# Mutations at the interface between a nanobody and a HicB family antitoxin

The starting design was a nanobody (VHH) of 113 residues that could not be placed with any confidence on its target, a bacterial HicB family antitoxin from a type II toxin-antitoxin system. All structures and effects on binding described here were inferred by computation, and none was observed experimentally.

Target sequence, which may be one domain of the protein: MRYKYTAKYTKIPSGYMGQIIEWQEVITEGKSLRECRFLLEDALNEMILAYQQQGKTIPLNDEDIIETLSIEVA

Starting design: EVQLVESGGGVVQPGGSLRLSCVASRIRLSGLMMAWYRQTPGNQRDWLATISTSGFQIYADSVKGRFTVSRDNAKNTVYLQMNSLRPEDTALYYCRDMNPKYWGQGTLVTVSS

Predicted starting complex, target first:
Amino acid sequence: MRYKYTAKYTKIPSGYMGQIIEWQEVITEGKSLRECRFLLEDALNEMILAYQQQGKTIPLNDEDIIETLSIEVA
Amino acid sequence: EVQLVESGGGVVQPGGSLRLSCVASRIRLSGLMMAWYRQTPGNQRDWLATISTSGFQIYADSVKGRFTVSRDNAKNTVYLQMNSLRPEDTALYYCRDMNPKYWGQGTLVTVSS
Repeated sequence: MRYKYTAKYTKIPSGYMGQIIEWQEVITEGKSLRECRFLLEDALNEMILAYQQQGKTIPLNDEDIIETLSIEVA
Repeated sequence: EVQLVESGGGVVQPGGSLRLSCVASRIRLSGLMMAWYRQTPGNQRDWLATISTSGFQIYADSVKGRFTVSRDNAKNTVYLQMNSLRPEDTALYYCRDMNPKYWGQGTLVTVSS
């Protein structure tokens, strides 16, 4: 089964903080972006499995599209 | 055995403030992300705030600007400063470490006139 989620990464003094937008309590930190991404994906998988085992409702992506625009101004 | 003990709850009027404490034993909080949750009867626990090992803070939208999470690693304690309290903030408040996952018994906050 495949679920879609949006991850937000924030640079912090100790490295990076990662959070799942649709499931805000799913948060991790890592010393690098690569480590933070790996740990966030692992935490998300653990939370999905735990909720499935408990029969709880899993938060789902509402199919929003998020885009970053890069604009150069004079 | 690892224990997380919440305290500082009580009865307060709307607009008031409370400071909750979470003290840990047999585990050092300095290496852990810590979080605050609350729960009303018949509902799932709601996440409120998380503080990283370095002190970076993230809040749920419902409490942003009113609540402040902080840590004092020397006292092995995490705090939740709650300001501008509303009746809908009435709940049992819990702290937990994000990894591994321990829960305390909670501290009751009642906001009523």

Residues are numbered sequentially along each chain, not by an antibody scheme. All mutations were in the binder. Each design was made from, and compared with, the best design up to that point, called the parent sequence.

## CDR2 and position 28 of CDR1

The first design combined T50→I + I58→V in CDR2, exchanging a hydroxyl for a hydrocarbon group at one site and shortening an aliphatic side chain at the other. Without a dependable starting pose, neither original residue had assignable contacts. This design was a poorer predicted binder and was discarded. It also lacked a reliable pose, so contacts could not explain the decline.

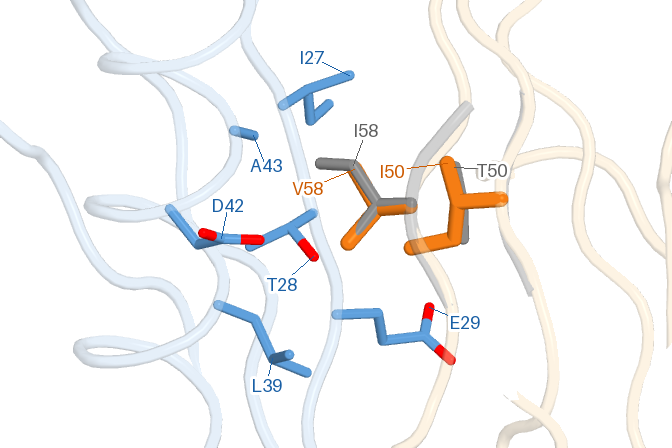
T50→I + I58→V near target I27, T28, E29, L39, D42 and A43, with the old binder laid onto the new pose (old side chains gray, new ones orange, target residues blue). In every panel, a dashed line is a polar contact in that particular model; only those that persist from model to model count as bonds in the text.

R28→T + I58→V paired the same valine with removal of a long, positively charged CDR1 side chain, whose contacts were equally unknown. The pair was predicted to be advantageous, and the design became the parent sequence. The nanobody now adopted a defined pose, with V58 against target M17 and I27, a hydrophobic patch on the target's strands. T28 made no persistent contact. Neither mutation was tested alone, so the gain could not be assigned to one of them.

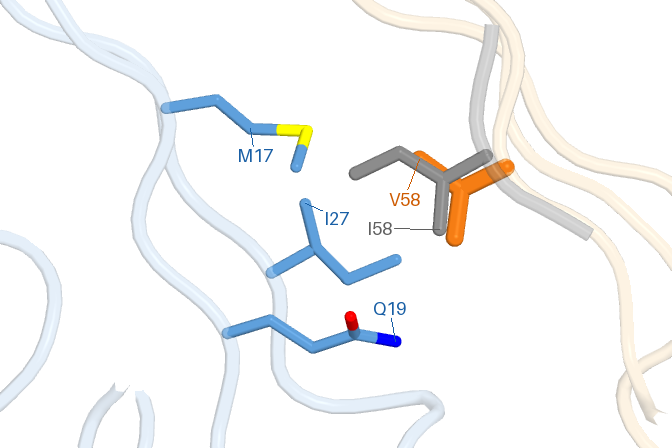
I58→V beside target M17, Q19 and I27.

## CDR1 and CDR2 along the target's strands

S54→A removed the hydroxyl from a CDR2 serine that grazed target I12, S14 and E29. The mutation was predicted to be tolerated, without gain, and was not kept. A54 retained only a faint contact with target S14, the pose shifted, and binder framework residue Y37 no longer rested on target E25. These contacts apparently contributed little.

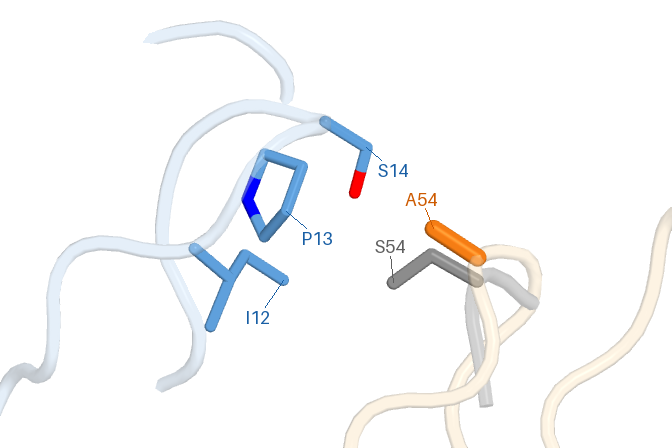
S54→A near target I12, P13 and S14.

M33→D replaced a CDR1 methionine that lay across target I27, T28 and E29. The design was expected to be a weaker binder than the parent sequence and had no trustworthy pose. Aspartate probably gave up nonpolar contact with target I27 while bringing a negative charge close to target E29.

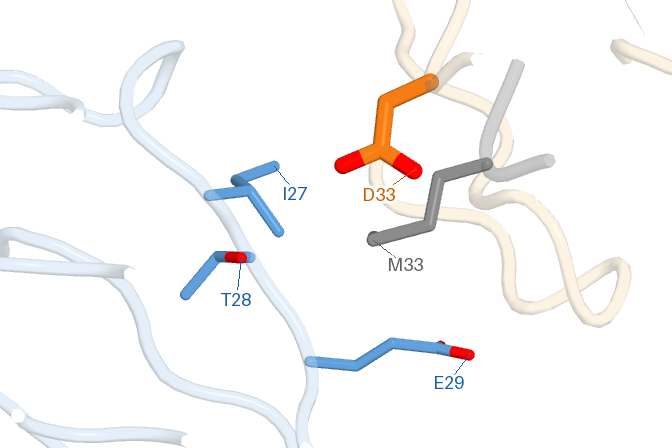
M33→D beside target I27, T28 and E29.

M33→S + S52→Y shortened the same methionine and put an aromatic ring in place of a CDR2 serine that just reached target E29. The result was a far poorer predicted binder, whose position on the target was uncertain. Lost packing at position 33, crowding at position 52, or both could have been responsible.

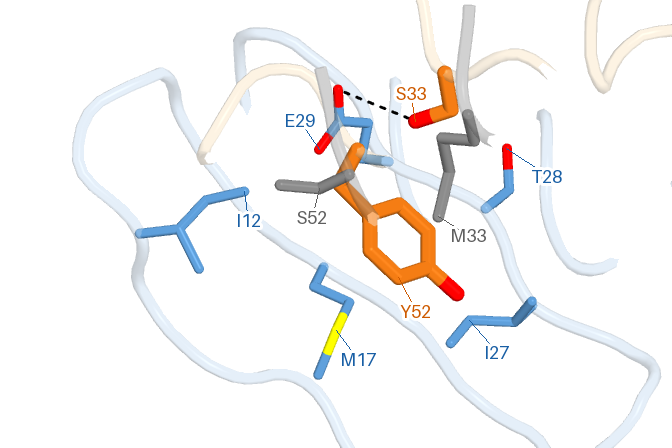
M33→S + S52→Y with target I12, M17, I27, T28 and E29.

In T50→R + S54→G, the original threonine rested on target I27, and the serine made its glancing contacts with target I12, S14 and E29. The combination was predicted to be severely damaging, and no convincing pose remained. A long, charged arginine would plausibly fit badly where a compact residue had met a hydrophobic surface, although this design did not separate the two mutations.

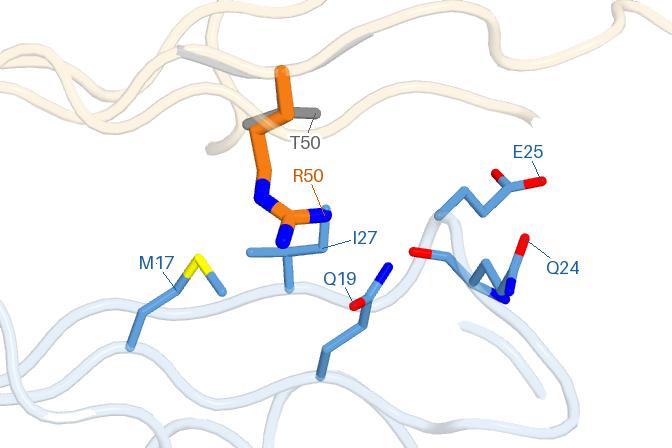
T50→R, with the variant laid onto the earlier design's pose, near target M17, Q19, Q24, E25 and I27.

T53→S + F56→Y changed two further CDR2 residues. T53 had packed against target E29 and formed hydrogen bonds to it, including through the backbone, while F56 lay on target I12 and M17. This design was expected to be a stronger binder and became the parent sequence. S53 kept the hydrogen bonds without the packing, and Y56 covered target T10 as well as I12 and M17. The wider aromatic contact may have helped, but the effect of either mutation alone was unknown.

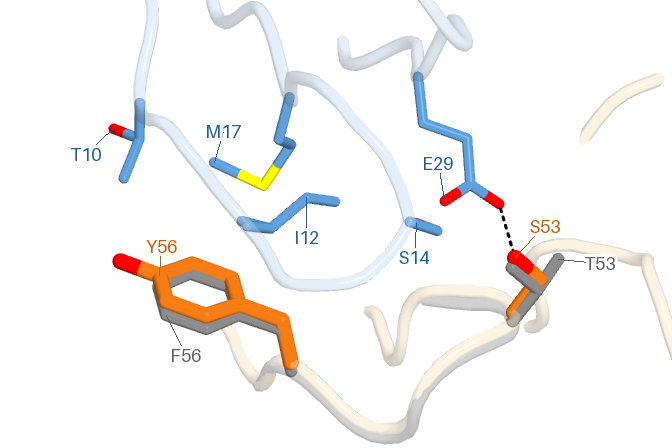
T53→S + F56→Y with target T10, I12, S14, M17 and E29.

G31→D added an acidic side chain at a CDR1 position that had no lasting contact with the target. Predicted binding was essentially unchanged, and glycine was retained. D31 only brushed target E29, presumably too loosely for the like charges to matter.

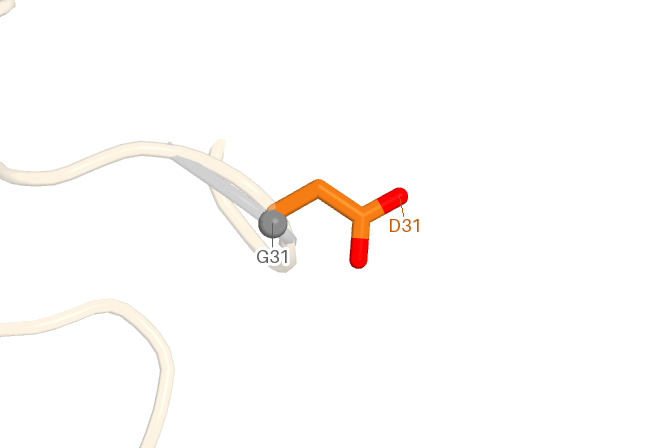
G31→D, with no target residue close enough to be drawn.

L32→F + S52→Y introduced two aromatic rings. L32, in CDR1, had been in marginal contact with target E29, and S52 with target I12 and E29. The design was expected to be a much weaker binder and could not be placed reliably. Both designs containing Y52 had thus fared very badly, which suggested that its ring did not fit, though each carried another mutation. Here F32 might also have disturbed the shape of CDR1.

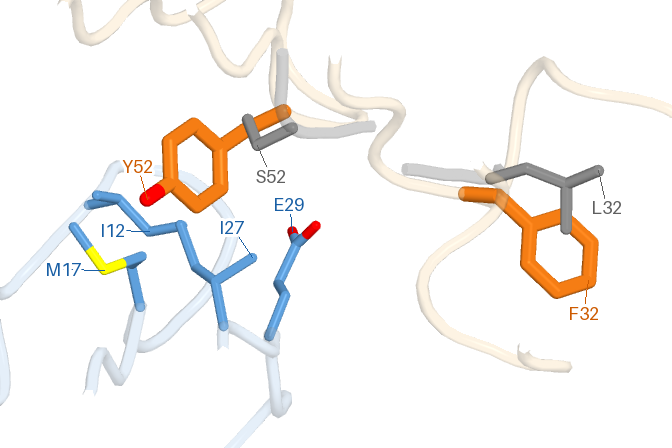
L32→F + S52→Y with target I12, M17, I27 and E29.

M33→L substituted a branched hydrophobic residue for the methionine spanning target I27, T28 and E29. It was predicted to be tolerated but offered no advantage, so methionine stayed. Leucine packed against the same target residues. Set beside the aspartate and serine designs, this suggested that position 33 needed nonpolar bulk more than methionine in particular.

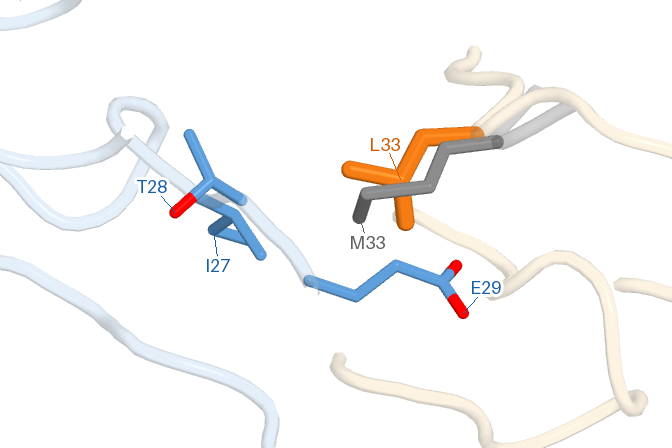
M33→L beside target I27, T28 and E29.

S54→G, now made alone, removed a serine that in this parent sequence formed a hydrogen bond to target S14. The design was neither a better nor a poorer predicted binder and was not carried forward. G54 had no consistent target contact, so the hydrogen bond appeared dispensable. The result also pointed to R50 as the likelier cause of the earlier loss with T50→R + S54→G.

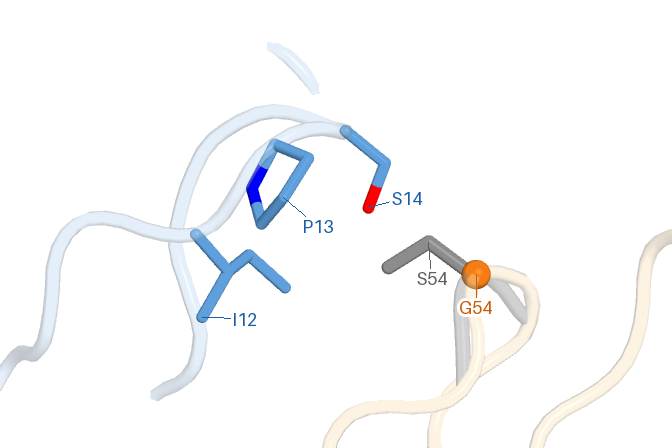
S54→G near target I12, P13 and S14.

T50→N + S53→D altered the threonine lying on target I27 and the serine hydrogen-bonded to target E29. Together the mutations were predicted to be highly damaging, and the pose became indeterminate. D53 would be likely to repel the target glutamate, and the polar amide of N50 may have been a poor partner for the target isoleucine. Their separate contributions were not resolved.

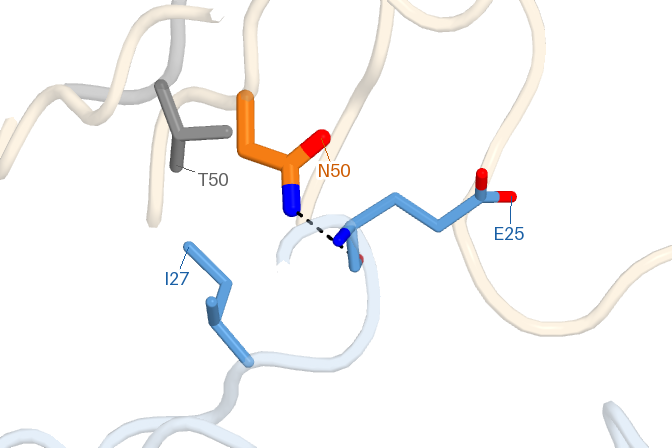
T50→N near target E25 and I27.

Y56→L exchanged the ring covering target T10, I12 and M17 for an aliphatic side chain. This gave a poorer predicted binder with no well-defined pose, and tyrosine was kept. Because phenylalanine and tyrosine had both packed here, the patch seemed to favor a broad aromatic face over hydrophobicity alone.

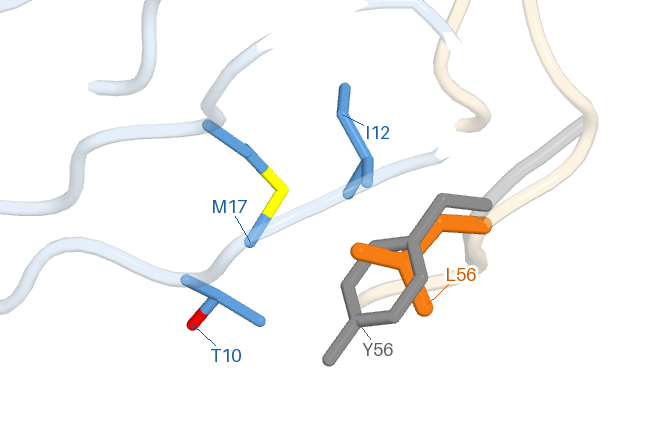
Y56→L beside target T10, I12 and M17.

## CDR3 near target E25 and I27

M98→H replaced a CDR3 methionine that skimmed target E25 and I27. The design was expected to bind about as well as the parent sequence and was not adopted. H98 packed against target I27 and formed a hydrogen bond to its backbone. The contacts did not explain why these additions brought no benefit.

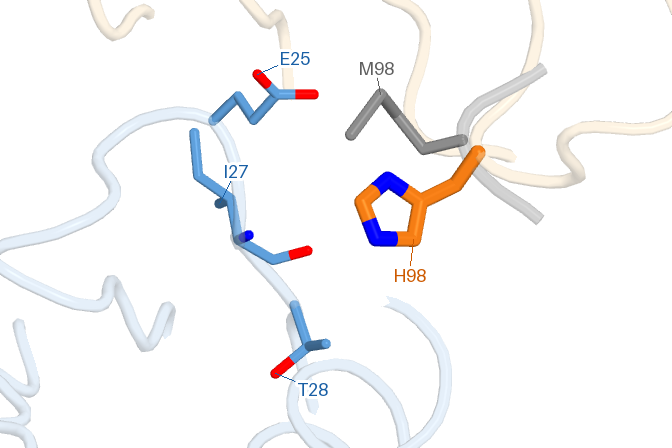
M98→H with target E25, I27 and T28.

G31→D + M98→K placed opposite charges at the glycine that lacked lasting contacts and the methionine near target E25 and I27. The pair was predicted to be tolerated, with no improvement, and the parent sequence stood. Neither new residue engaged the target consistently, so lysine formed no stable salt bridge with target E25. Binder Y37 also lost its hydrogen bond to that glutamate, again suggesting some latitude at this part of the interface.

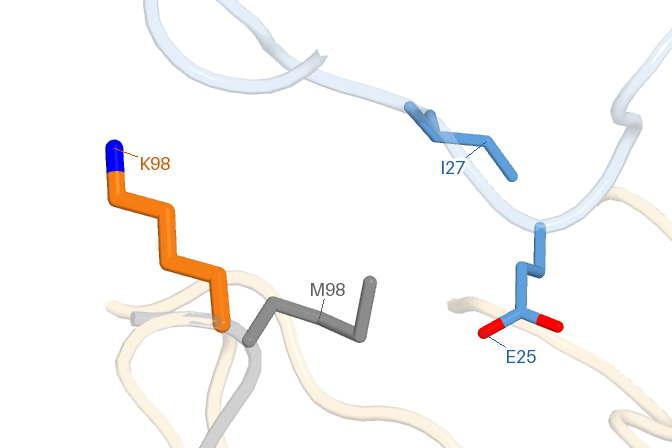
M98→K near target E25 and I27.

## The CDR2 loop and position 100 of CDR3

S52→L enlarged the serine that lightly contacted target I12 and E29. The design was a better predicted binder and became the parent sequence. L52 packed against target M17 and E29, while binder V58 gave up its contact with target M17. Leucine probably filled space that serine had left open, with a shape easier to accommodate than the larger, rigid ring of tyrosine.

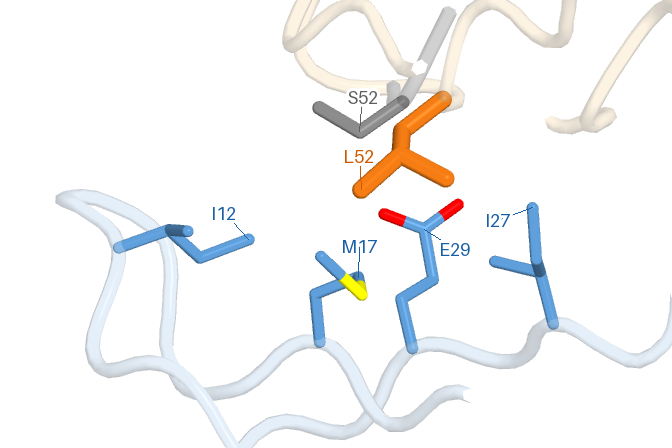
S52→L among target I12, M17, I27 and E29.

S54→G + P100→D changed a serine in slight contact with target I12, S14 and E29, together with a CDR3 proline that had no persistent partner on the target. The combination was predicted to be advantageous and was retained. G54 only grazed target E29 and D100 made no stable contact, so the interface offered no direct explanation. S54→G had been neutral in an earlier parent sequence, which hinted at an effect of D100 on CDR3 conformation, but glycine might equally have behaved differently near L52.

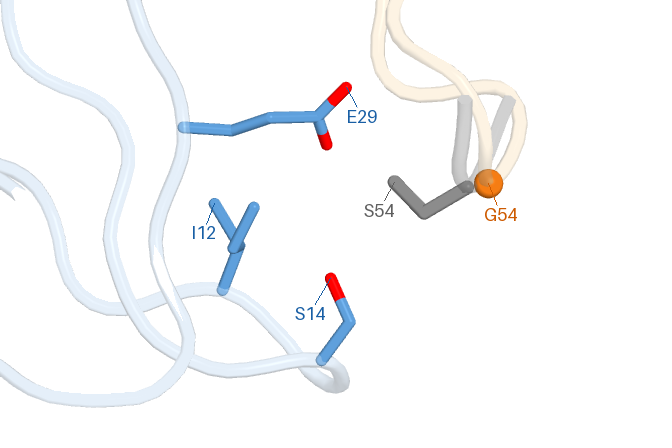
S54→G near target I12, S14 and E29.

## The interface as a whole

That design was the best overall. It carried R28→T + S52→L + T53→S + S54→G + F56→Y + I58→V + P100→D and was a far better predicted binder than the starting design, although its interface was modelled with only moderate confidence.

Final design: EVQLVESGGGVVQPGGSLRLSCVASRITLSGLMMAWYRQTPGNQRDWLATILSGGYQVYADSVKGRFTVSRDNAKNTVYLQMNSLRPEDTALYYCRDMNDKYWGQGTLVTVSS

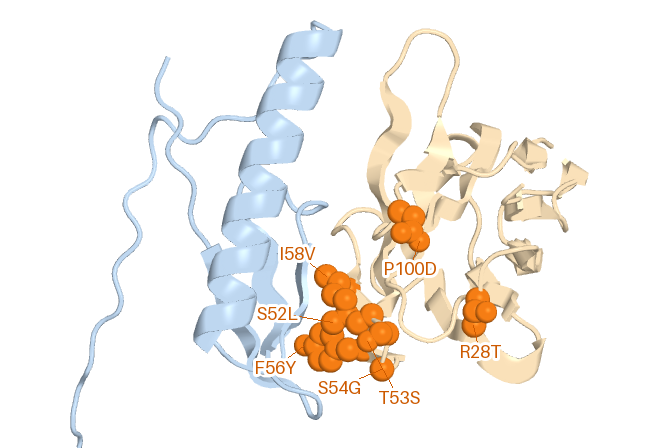
The whole final complex, with the target pale blue, the binder pale orange and the side chains that differ from the start shown as orange spheres.

The predictions favored a binder that covered the target's hydrophobic strand residues I12, M17 and I27 and offered neutral hydrogen-bonding groups to target E29. In the final model, binder M33 spanned target I27 to E29, binder T50 and V58 met target I27, and binder L52 lay against target M17 and E29. Binder Y56 covered target I12 and M17, and binder S53 was hydrogen-bonded to target E29. Three framework residues, never mutated, extended the interface: W47 rested on target Q24, E25 and I27, Y37 packed against and hydrogen-bonded to target E25, and Q44 met target K56.

On the binder, the favored side chains were methionine or leucine at 33, leucine at 52, a small hydroxyl-bearing residue at 53 and an aromatic ring at 56, alongside compact threonine at 50 and valine at 58. Positions 31, 54 and 98 accepted the substitutions tried, while T28 and D100 accompanied gains without steady target contacts. The predictions argued directly against aspartate at 33 and leucine at 56. On the weaker evidence of paired mutations, they also favored avoiding phenylalanine at 32, serine at 33, tyrosine at 52, aspartate at 53, and isoleucine, arginine or asparagine at 50.